# A nanobody against the Bacteroidota UPF0102 protein DCY97_11810

The surface that this nanobody covers on DCY97_11810, a UPF0102 protein from Bacteroidota, combines strands, loops and parts of helices, with nonpolar side chains lying among charged ones. All structures and outcomes described here are computational predictions, untested by experiment.

Target sequence: MSEHNETGKIGEEVAREFLIKKGYRILDVNWRYNFKEIDIVAQQNNTMVFVEVKTRATLAFELPQEAVTLKKMRHLVYAADAYLTQKHLDLNSRFDIVTVLAAEPFRVLEHLEDAFRPNELL

Starting nanobody: EVQLVESGGGLVQAGGSLRLSCAASGFTFSNSLLGWYRQAPGKQRVVVASIDLEGGYNYPDSVKGRFTISRDNAKNTVYLQMNSLKPEDTAVYYCAKGFDYRLRASHWGQGTQVTVSS

Computed backbone of the complex, before any changes:
């Protein structure tokens, strides 16, 4: 297993534990549909929360090579729609980004709640 | 609508202290990565302190032990306490917010001048 895959897995675990500590219920991790992936599927009260986890190598406020691309956001929306359909869920949904420092000790740096909405991607 | 407003800069003699403040609005402050950068004349802007949403911090070696970043989530304010100032610390200091993926990488304040005389 490559070091990149292991770093990403640790970052996702750190993000998952952060969300649990914040009171979120974790429903699924690394959920896949048609080659698209949702890093974390969570629920906060009656809201479905689809989470993209971004790892960062440094604490520097670097330019956007670490940003979630428009293409990635569209893929996340597509996969989230499939999730809601397959699970027969009719709940409000929200898309969040959690960033994690990929250096020991791994820790969450920020949590962007409601980071984008599907209609902002059209 | 994101606003970051720095204050507290000024002229100080070497060995002195200053405390910078940054009042923030237009975003969820308590969830954000915050930091201070500086830019000396003719040089690139560089980070001098950062603080994450849980209070973890980082400093480059050039200021470690002399600068302290802190945050007050109730006041939406981040601070930089600068002690044992050196002429090399002379720069415009900027408050910064971490990524907003929709609006560009970072948001910056207007800056506050710090001048350290020998």
């Amino acid at each position: 297993m490559s070091e990149h895959n292991e770093t990403g897995k640790i970052g996702e675990e750190v993000a998952r534990e952060f969300l649990i500590k914040k009171g979120y219920r974790i429903l699924d991790v690394n959920w896949r549909y048609n080659f698209k992936e949702i890093d974390i599927v969570a629920q906060q009260n009656n809201t479905m929360v689809f989470v993209e986890v971004k790892t960062r190598a440094t604490l520097a406020f670097e330019l956007p090579q670490e940003a979630v691309t428009l293409k990635k956001m569209r893929h996340l929306v597509y996969a989230a729609d499939a999730y809601l359909t397959q699970k027969h869920l009719d709940l409000n949904s929200r898309f969040d980004i959690v960033t994690v420092l990929a250096a020991e000790p791994f820790r969450v740096l920020e949590h962007l709640e409601d980071a984008f909405r599907p209609n902002e991607l059209l | 609508e994101v606003q970051l407003v720095e204050s507290g800069g000024g002229l100080v003699q070497a060995g002195g202290s200053l405390r910078l403040s940054c009042a923030a609005s237009g975003f969820t402050f308590s969830n954000s990565l915050l930091g201070w950068y500086r830019q000396a004349p003719g040089k690139q802007r560089v980070v001098v302190a950062s603080i994450d949403l849980e209070g973890g911090y980082n400093y480059p070696d050039s200021v470690k032990g002399r600068f302290t970043i802190s945050r007050d989530n109730a006041k939406n304010t981040v601070y930089l306490q600068m002690n044992s100032l050196k002429p090399e610390d002379t720069a415009v200091y900027y408050c910064a917010k971490g990524f907003d993926y929709r609006l560009r990488a970072s948001h910056w304040g207007q800056g506050t001048q710090v001048t350290v005389s020998s």

The nanobody's Asn31 and Leu53 form backbone hydrogen bonds with a target strand at His111 and Leu109, respectively. Its Leu33, Tyr37 and Ala96 gather around Phe61 in a target loop, while CDR3 reaches target Met73, Ile97 and Glu120. Each design mutates the current lead, initially this nanobody, and is compared with it.

## 1. Positions 52 and 105

Asp52→Phe/Ala105→Tyr is predicted to be very harmful. Asp52 in CDR2 forms a salt bridge with target Arg107, which phenylalanine cannot replace, while Ala105 in CDR3 only grazes the target. The variant has no reliable pose, so the lost charge is just one possible cause.

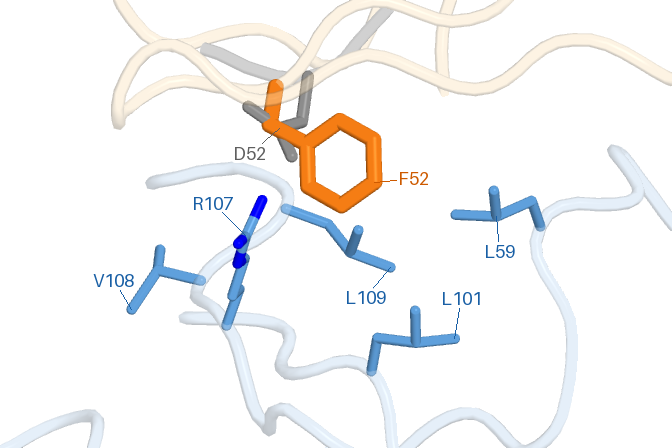
Asp52→Phe near target Arg107 and Leu109, with the old side chain gray, the new one orange and target residues blue. Here and below, any dashes link polar atoms that lie close in one sampled model; a bond that most other predictions lack is treated as absent in the text.

## 2. Positions 31 and 54

With Asn31→Phe/Glu54→Leu, predicted affinity falls sharply. Asn31 in CDR1 hydrogen-bonds to target Lys22 and Glu113, a role closed to a phenyl ring. Glu54 in CDR2 has little contact to lose, but no dependable complex emerges and the two effects cannot be separated.

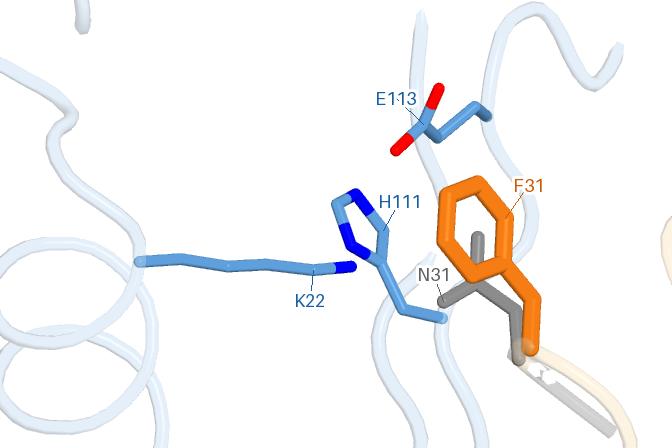
Asn31→Phe, overlaid on the lead's pose, beside target Lys22, His111 and Glu113.

## 3. Positions 50 and 53

The CDR2 pair Ser50→Arg/Leu53→Pro underperforms in silico. Leu53 rests against target Phe18 and pairs with the backbone of Leu109, whereas Ser50 skims target Leu59 and Phe61. Proline lacks an amide hydrogen and may disturb the pairing, though the variant's placement is uncertain.

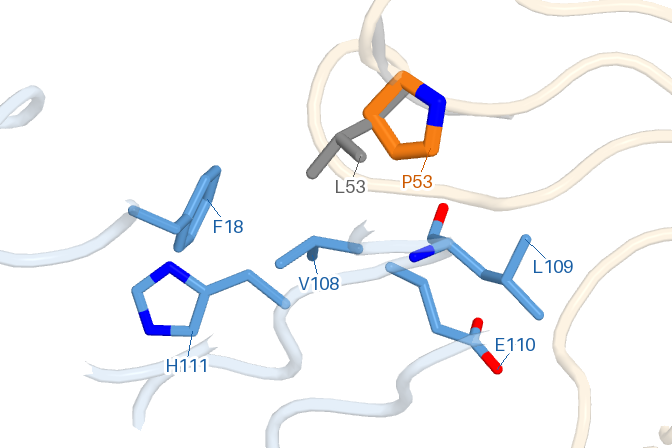
Leu53→Pro, overlaid on the lead's pose, near target Phe18 and Leu109.

## 4. Positions 33 and 53

Leu33→Asp/Leu53→Ile is far less likely to bind, by the model, and yields no trustworthy pose. Leu33 in CDR1 lies against target Phe61 and Glu110, where aspartate could face both desolvation and repulsion. Isoleucine's branching may also fit the target strand poorly.

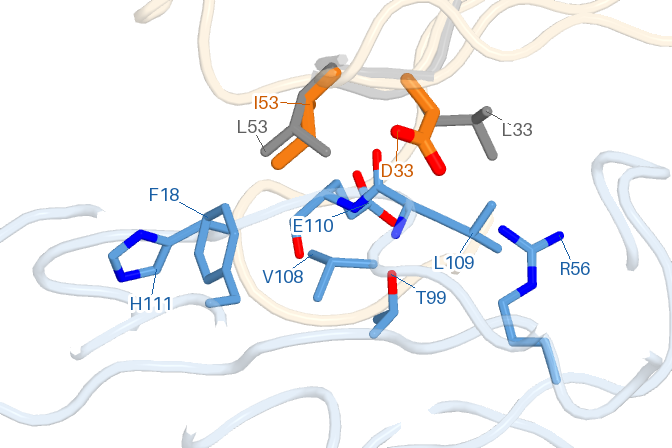
Leu33→Asp/Leu53→Ile, superimposed on the lead's pose, with target Phe18, Leu109 and Glu110.

## 5. Positions 31 and 98

Asn31→Leu/Gly98→Val is computed to be strongly unfavorable. Leucine approximates asparagine's size but lacks the amide that engages target Lys22 and Glu113. Valine adds bulk in CDR3 near target Phe61 and Glu110. The model cannot place this variant with confidence, and either change could be responsible.

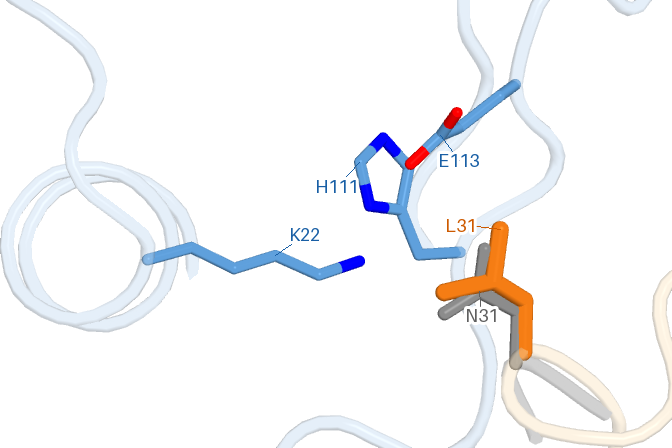
Asn31→Leu, superimposed on the lead's pose, with target Lys22, His111 and Glu113.

## 6. Positions 57 and 98

Tyr57→Asp/Gly98→Glu is predicted to be harmless but brings no gain, so the current lead stays. Position 57 in CDR2 remains peripheral. Glu98 forms a salt bridge with target Arg56 but also approaches target Glu110, and the attraction and repulsion may cancel.

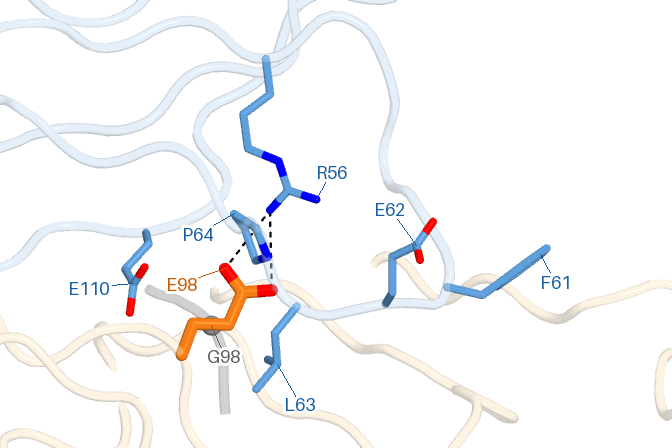
Gly98→Glu with target Arg56, Phe61 and Glu110.

## 7. Position 35

Predicted affinity falls steeply with Gly35→Lys. This CDR1 glycine lies just within reach of target Phe61. A long, charged side chain plausibly crowds the space around that ring, although there is no credible pose to confirm it.

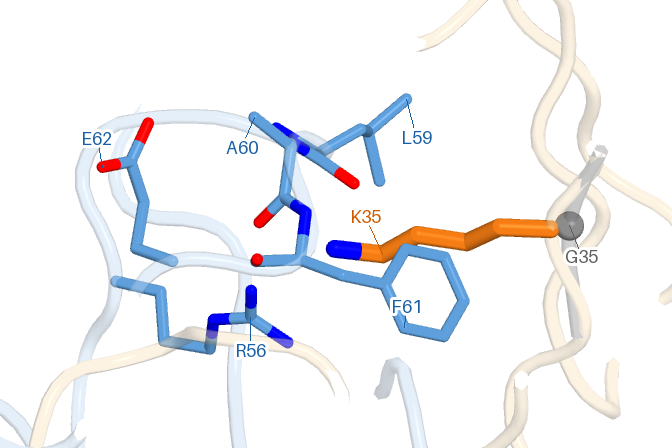
Gly35→Lys, laid onto the lead's pose, near target Arg56 and Phe61.

## 8. Position 106

Ser106→Tyr outperforms the starting nanobody in silico by a wide margin and becomes the current lead. Serine at this CDR3 position hardly reaches the target. Tyrosine lies against target Phe61, Glu62 and Pro64 and hydrogen-bonds to the Glu62 backbone. A ring bearing a hydroxyl appears well suited to this loop, even though the binder's Tyr101 loses contact with target Ala115.

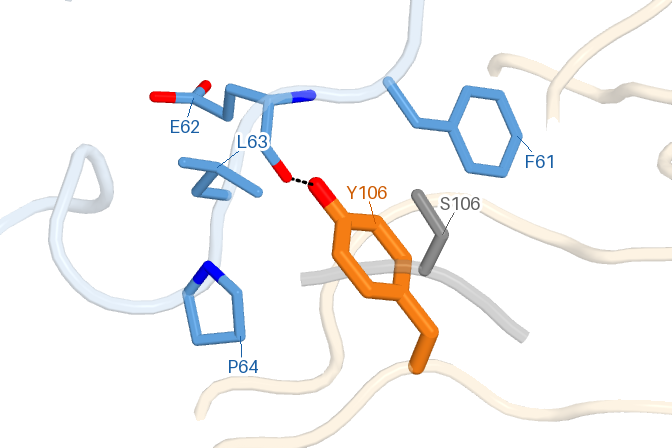
Ser106→Tyr beside target Phe61, Glu62 and Pro64.

## 9. Positions 31 and 101

Asn31→Gln/Tyr101→Leu is computed to be highly unfavorable, with no well-defined binding mode. Glutamine keeps the amide but extends it, perhaps spoiling the hydrogen bond to target Lys22. In CDR3, leucine offers less surface than tyrosine to target Met73, Ile97 and Leu112.

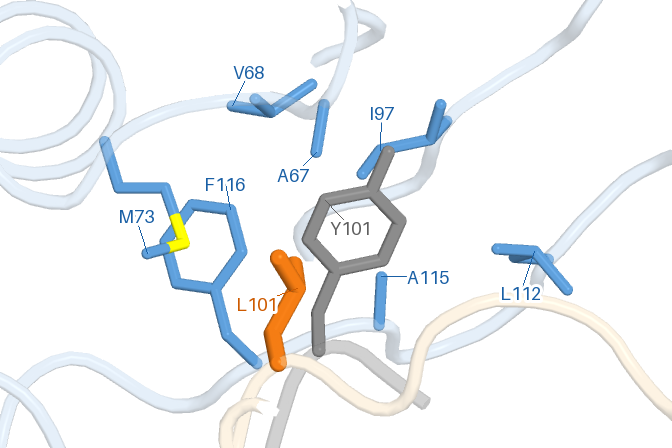
Tyr101→Leu among target Met73, Ile97 and Leu112.

## 10. Positions 56 and 101

By the model, Gly56→Gln/Tyr101→Met is much less likely to bind. Gln56 in CDR2 gains contact with target Arg107. Met101 keeps target Met73 and Ile97 and exchanges Leu112 for Val68 and Ala115. These contacts do not explain the loss, which might reflect the missing ring or glycine's lost backbone freedom.

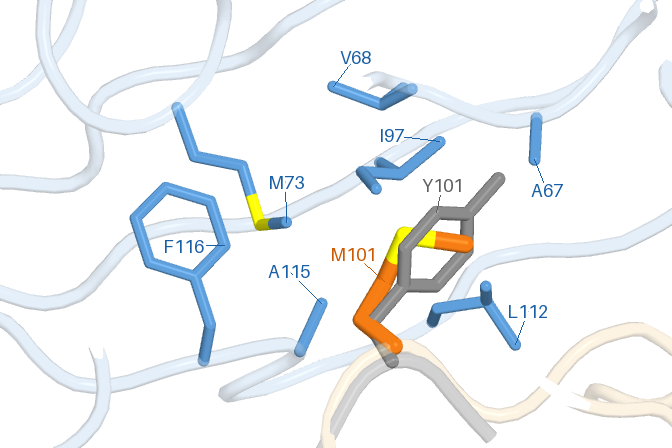
Tyr101→Met among target Val68, Met73, Ile97 and Ala115.

## 11. Position 32

Ser32→Lys, in CDR1, is predicted to be harmful. Serine brushes target Leu109 and Glu110, whereas lysine settles against target Leu112, and the binder's Leu33 gains target Leu59. The added contacts give no clear reason for the decline.

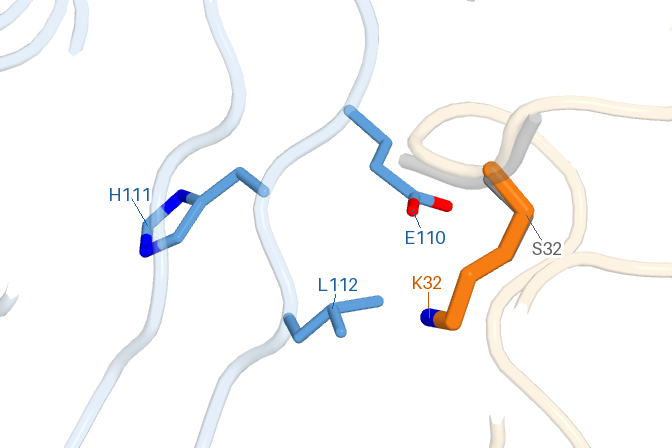
Ser32→Lys beside target Glu110, His111 and Leu112.

## 12. Positions 57 and 106

Tyr57→Thr/Tyr106→Ser underperforms the current lead in silico. Position 57 stays marginal, while Ser106 retains target Phe61 but gives up Glu62 and Pro64. The binder's Arg102 also loses its bonds to target Asp114, although it moves away from the like charge of Arg117. The direction agrees with design 8.

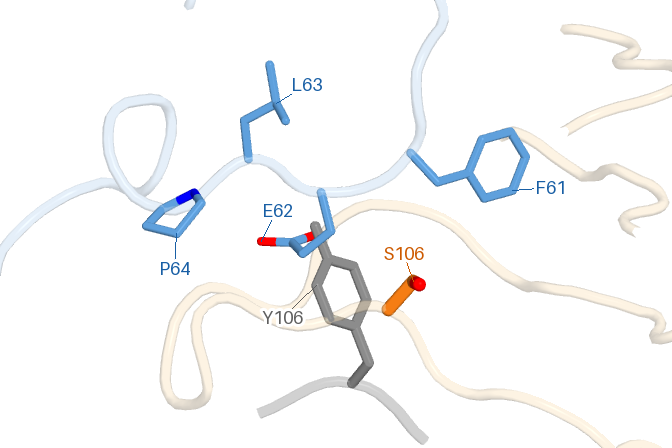
Tyr106→Ser beside target Phe61, Glu62 and Pro64.

## 13. Position 98

With Gly98→Trp, predicted affinity falls a long way. The indole presses on target Arg56 and Glu110, and the binder's Leu33 loses target Phe61. Since glutamate is tolerated here in design 6, the likely problem is excessive bulk, with some side chains still able to fit.

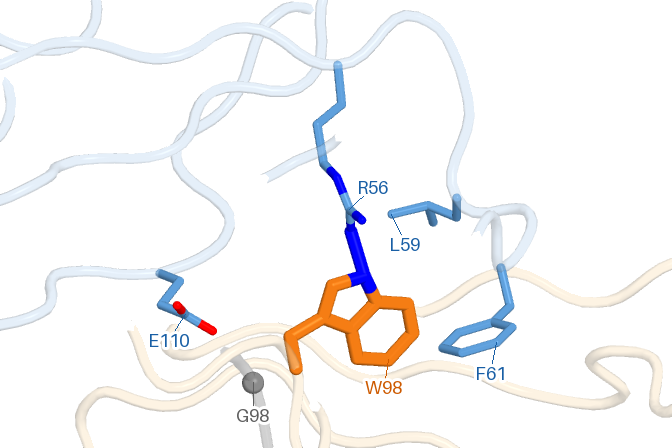
Gly98→Trp with target Arg56, Phe61 and Glu110.

## 14. Positions 53 and 106

Leu53→Ala/Tyr106→Ser is computed to be very unfavorable. Ala53 keeps its backbone hydrogen bond and touches target Phe18, but no longer covers Val108, Leu109 and Glu110. Ser106 makes no lasting contact, and the binder's Arg102 loses its salt bridge to target Glu120. New contacts from binder Glu54 to target Phe18 and Val108 apparently fail to compensate.

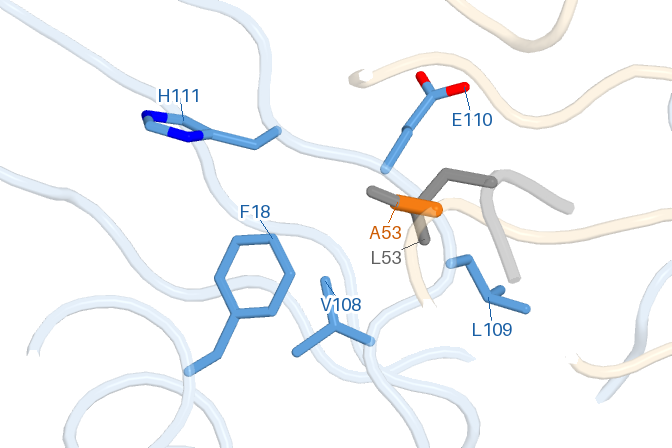
Leu53→Ala near target Phe18, Val108, Leu109 and Glu110.

## 15. Position 104

Arg104→Ile, in CDR3, is predicted to be severely harmful. Arginine only skirts target Val68, Leu70 and Met73, while isoleucine rests on target Glu66. The contacts leave the large effect unexplained, though altered charge or loop shape could contribute.

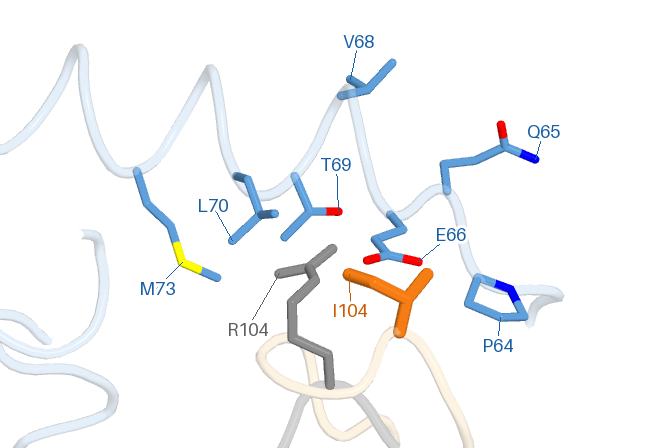
Arg104→Ile near target Glu66, Val68, Leu70 and Met73.

## 16. Positions 50 and 58

With Ser50→Met/Asn58→Asp, predicted affinity rises, and both CDR2 mutations join Tyr106 in the current lead. Where serine meets only target Leu59, methionine spans Leu59, Ala60 and Phe61, and the binder's framework Trp108 now reaches Phe61 too. Asp58 largely withdraws from target Leu59. Broader nonpolar contact is a plausible cause, but neither mutation is tested alone.

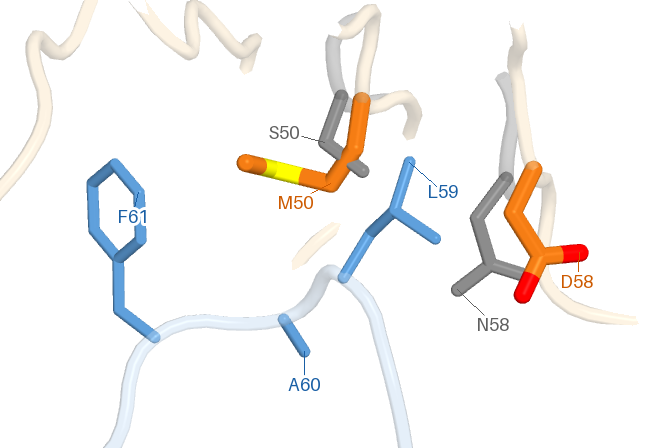
Ser50→Met/Asn58→Asp beside target Leu59, Ala60 and Phe61.

## 17. Positions 58 and 99

Asp58→Glu/Phe99→Tyr is predicted to be helpful and is carried forward. The longer Glu58 reaches target Thr58 and Leu59 and hydrogen-bonds to the Leu59 backbone. In CDR3, the ring at position 99 shifts its contact from target Pro64 to Ala67. Binder Asp52 gains target Leu59, while Tyr106 loses its packing against target Glu62. Either mutation may account for the gain.

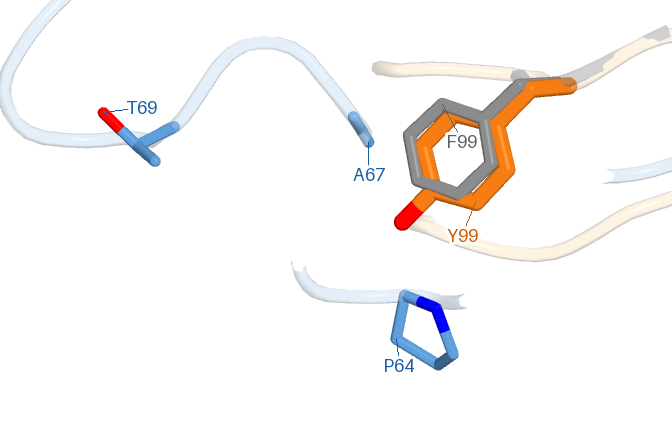
Phe99→Tyr near target Pro64, Ala67 and Thr69.

## What the target wants from a binder

Design 17 is the best overall. It carries Ser50→Met/Asn58→Glu/Phe99→Tyr/Ser106→Tyr, far outperforms the starting nanobody in silico, and has a confidently modelled interface.

Final sequence: EVQLVESGGGLVQAGGSLRLSCAASGFTFSNSLLGWYRQAPGKQRVVVAMIDLEGGYEYPDSVKGRFTISRDNAKNTVYLQMNSLKPEDTAVYYCAKGYDYRLRAYHWGQGTQVTVSS

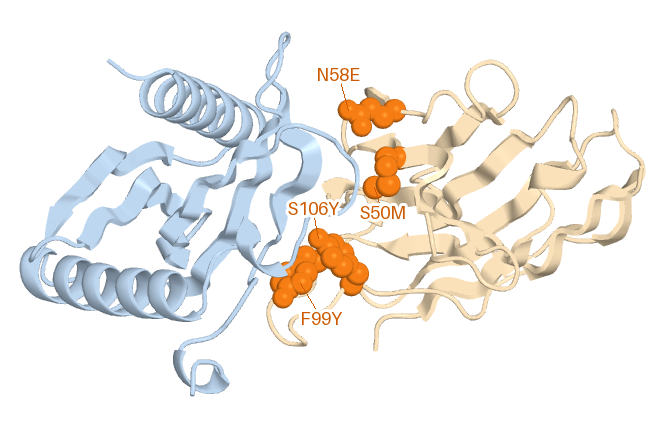
The whole final complex, with the target pale blue, the binder pale orange and side chains that differ from the start as orange spheres.

The predictions favor a binder that surrounds target Phe61 and its loop with aromatic and nonpolar groups while hydrogen-bonding to the loop's backbone. Binder Tyr106 has the clearest support, working alongside Tyr37, Ala96 and Trp108. Met50, Glu58 and Tyr99 are favored only as members of pairs.

Along the target strand from Arg107 to Leu112, the preferred binder keeps a short amide at 31, leucines at 33 and 53, and an acid at 52. Its CDR3 keeps tyrosine at 101 against target Met73 and Ile97, and arginine at 102 opposite target Asp114 and Glu120. These assignments rest on paired mutations or, for Arg102, on contacts alone.

The predictions argue against lysine at binder positions 32 and 35, tryptophan at 98 and isoleucine at 104. Each replaces a residue with little direct contact, so a lightly engaged position is not necessarily free to change.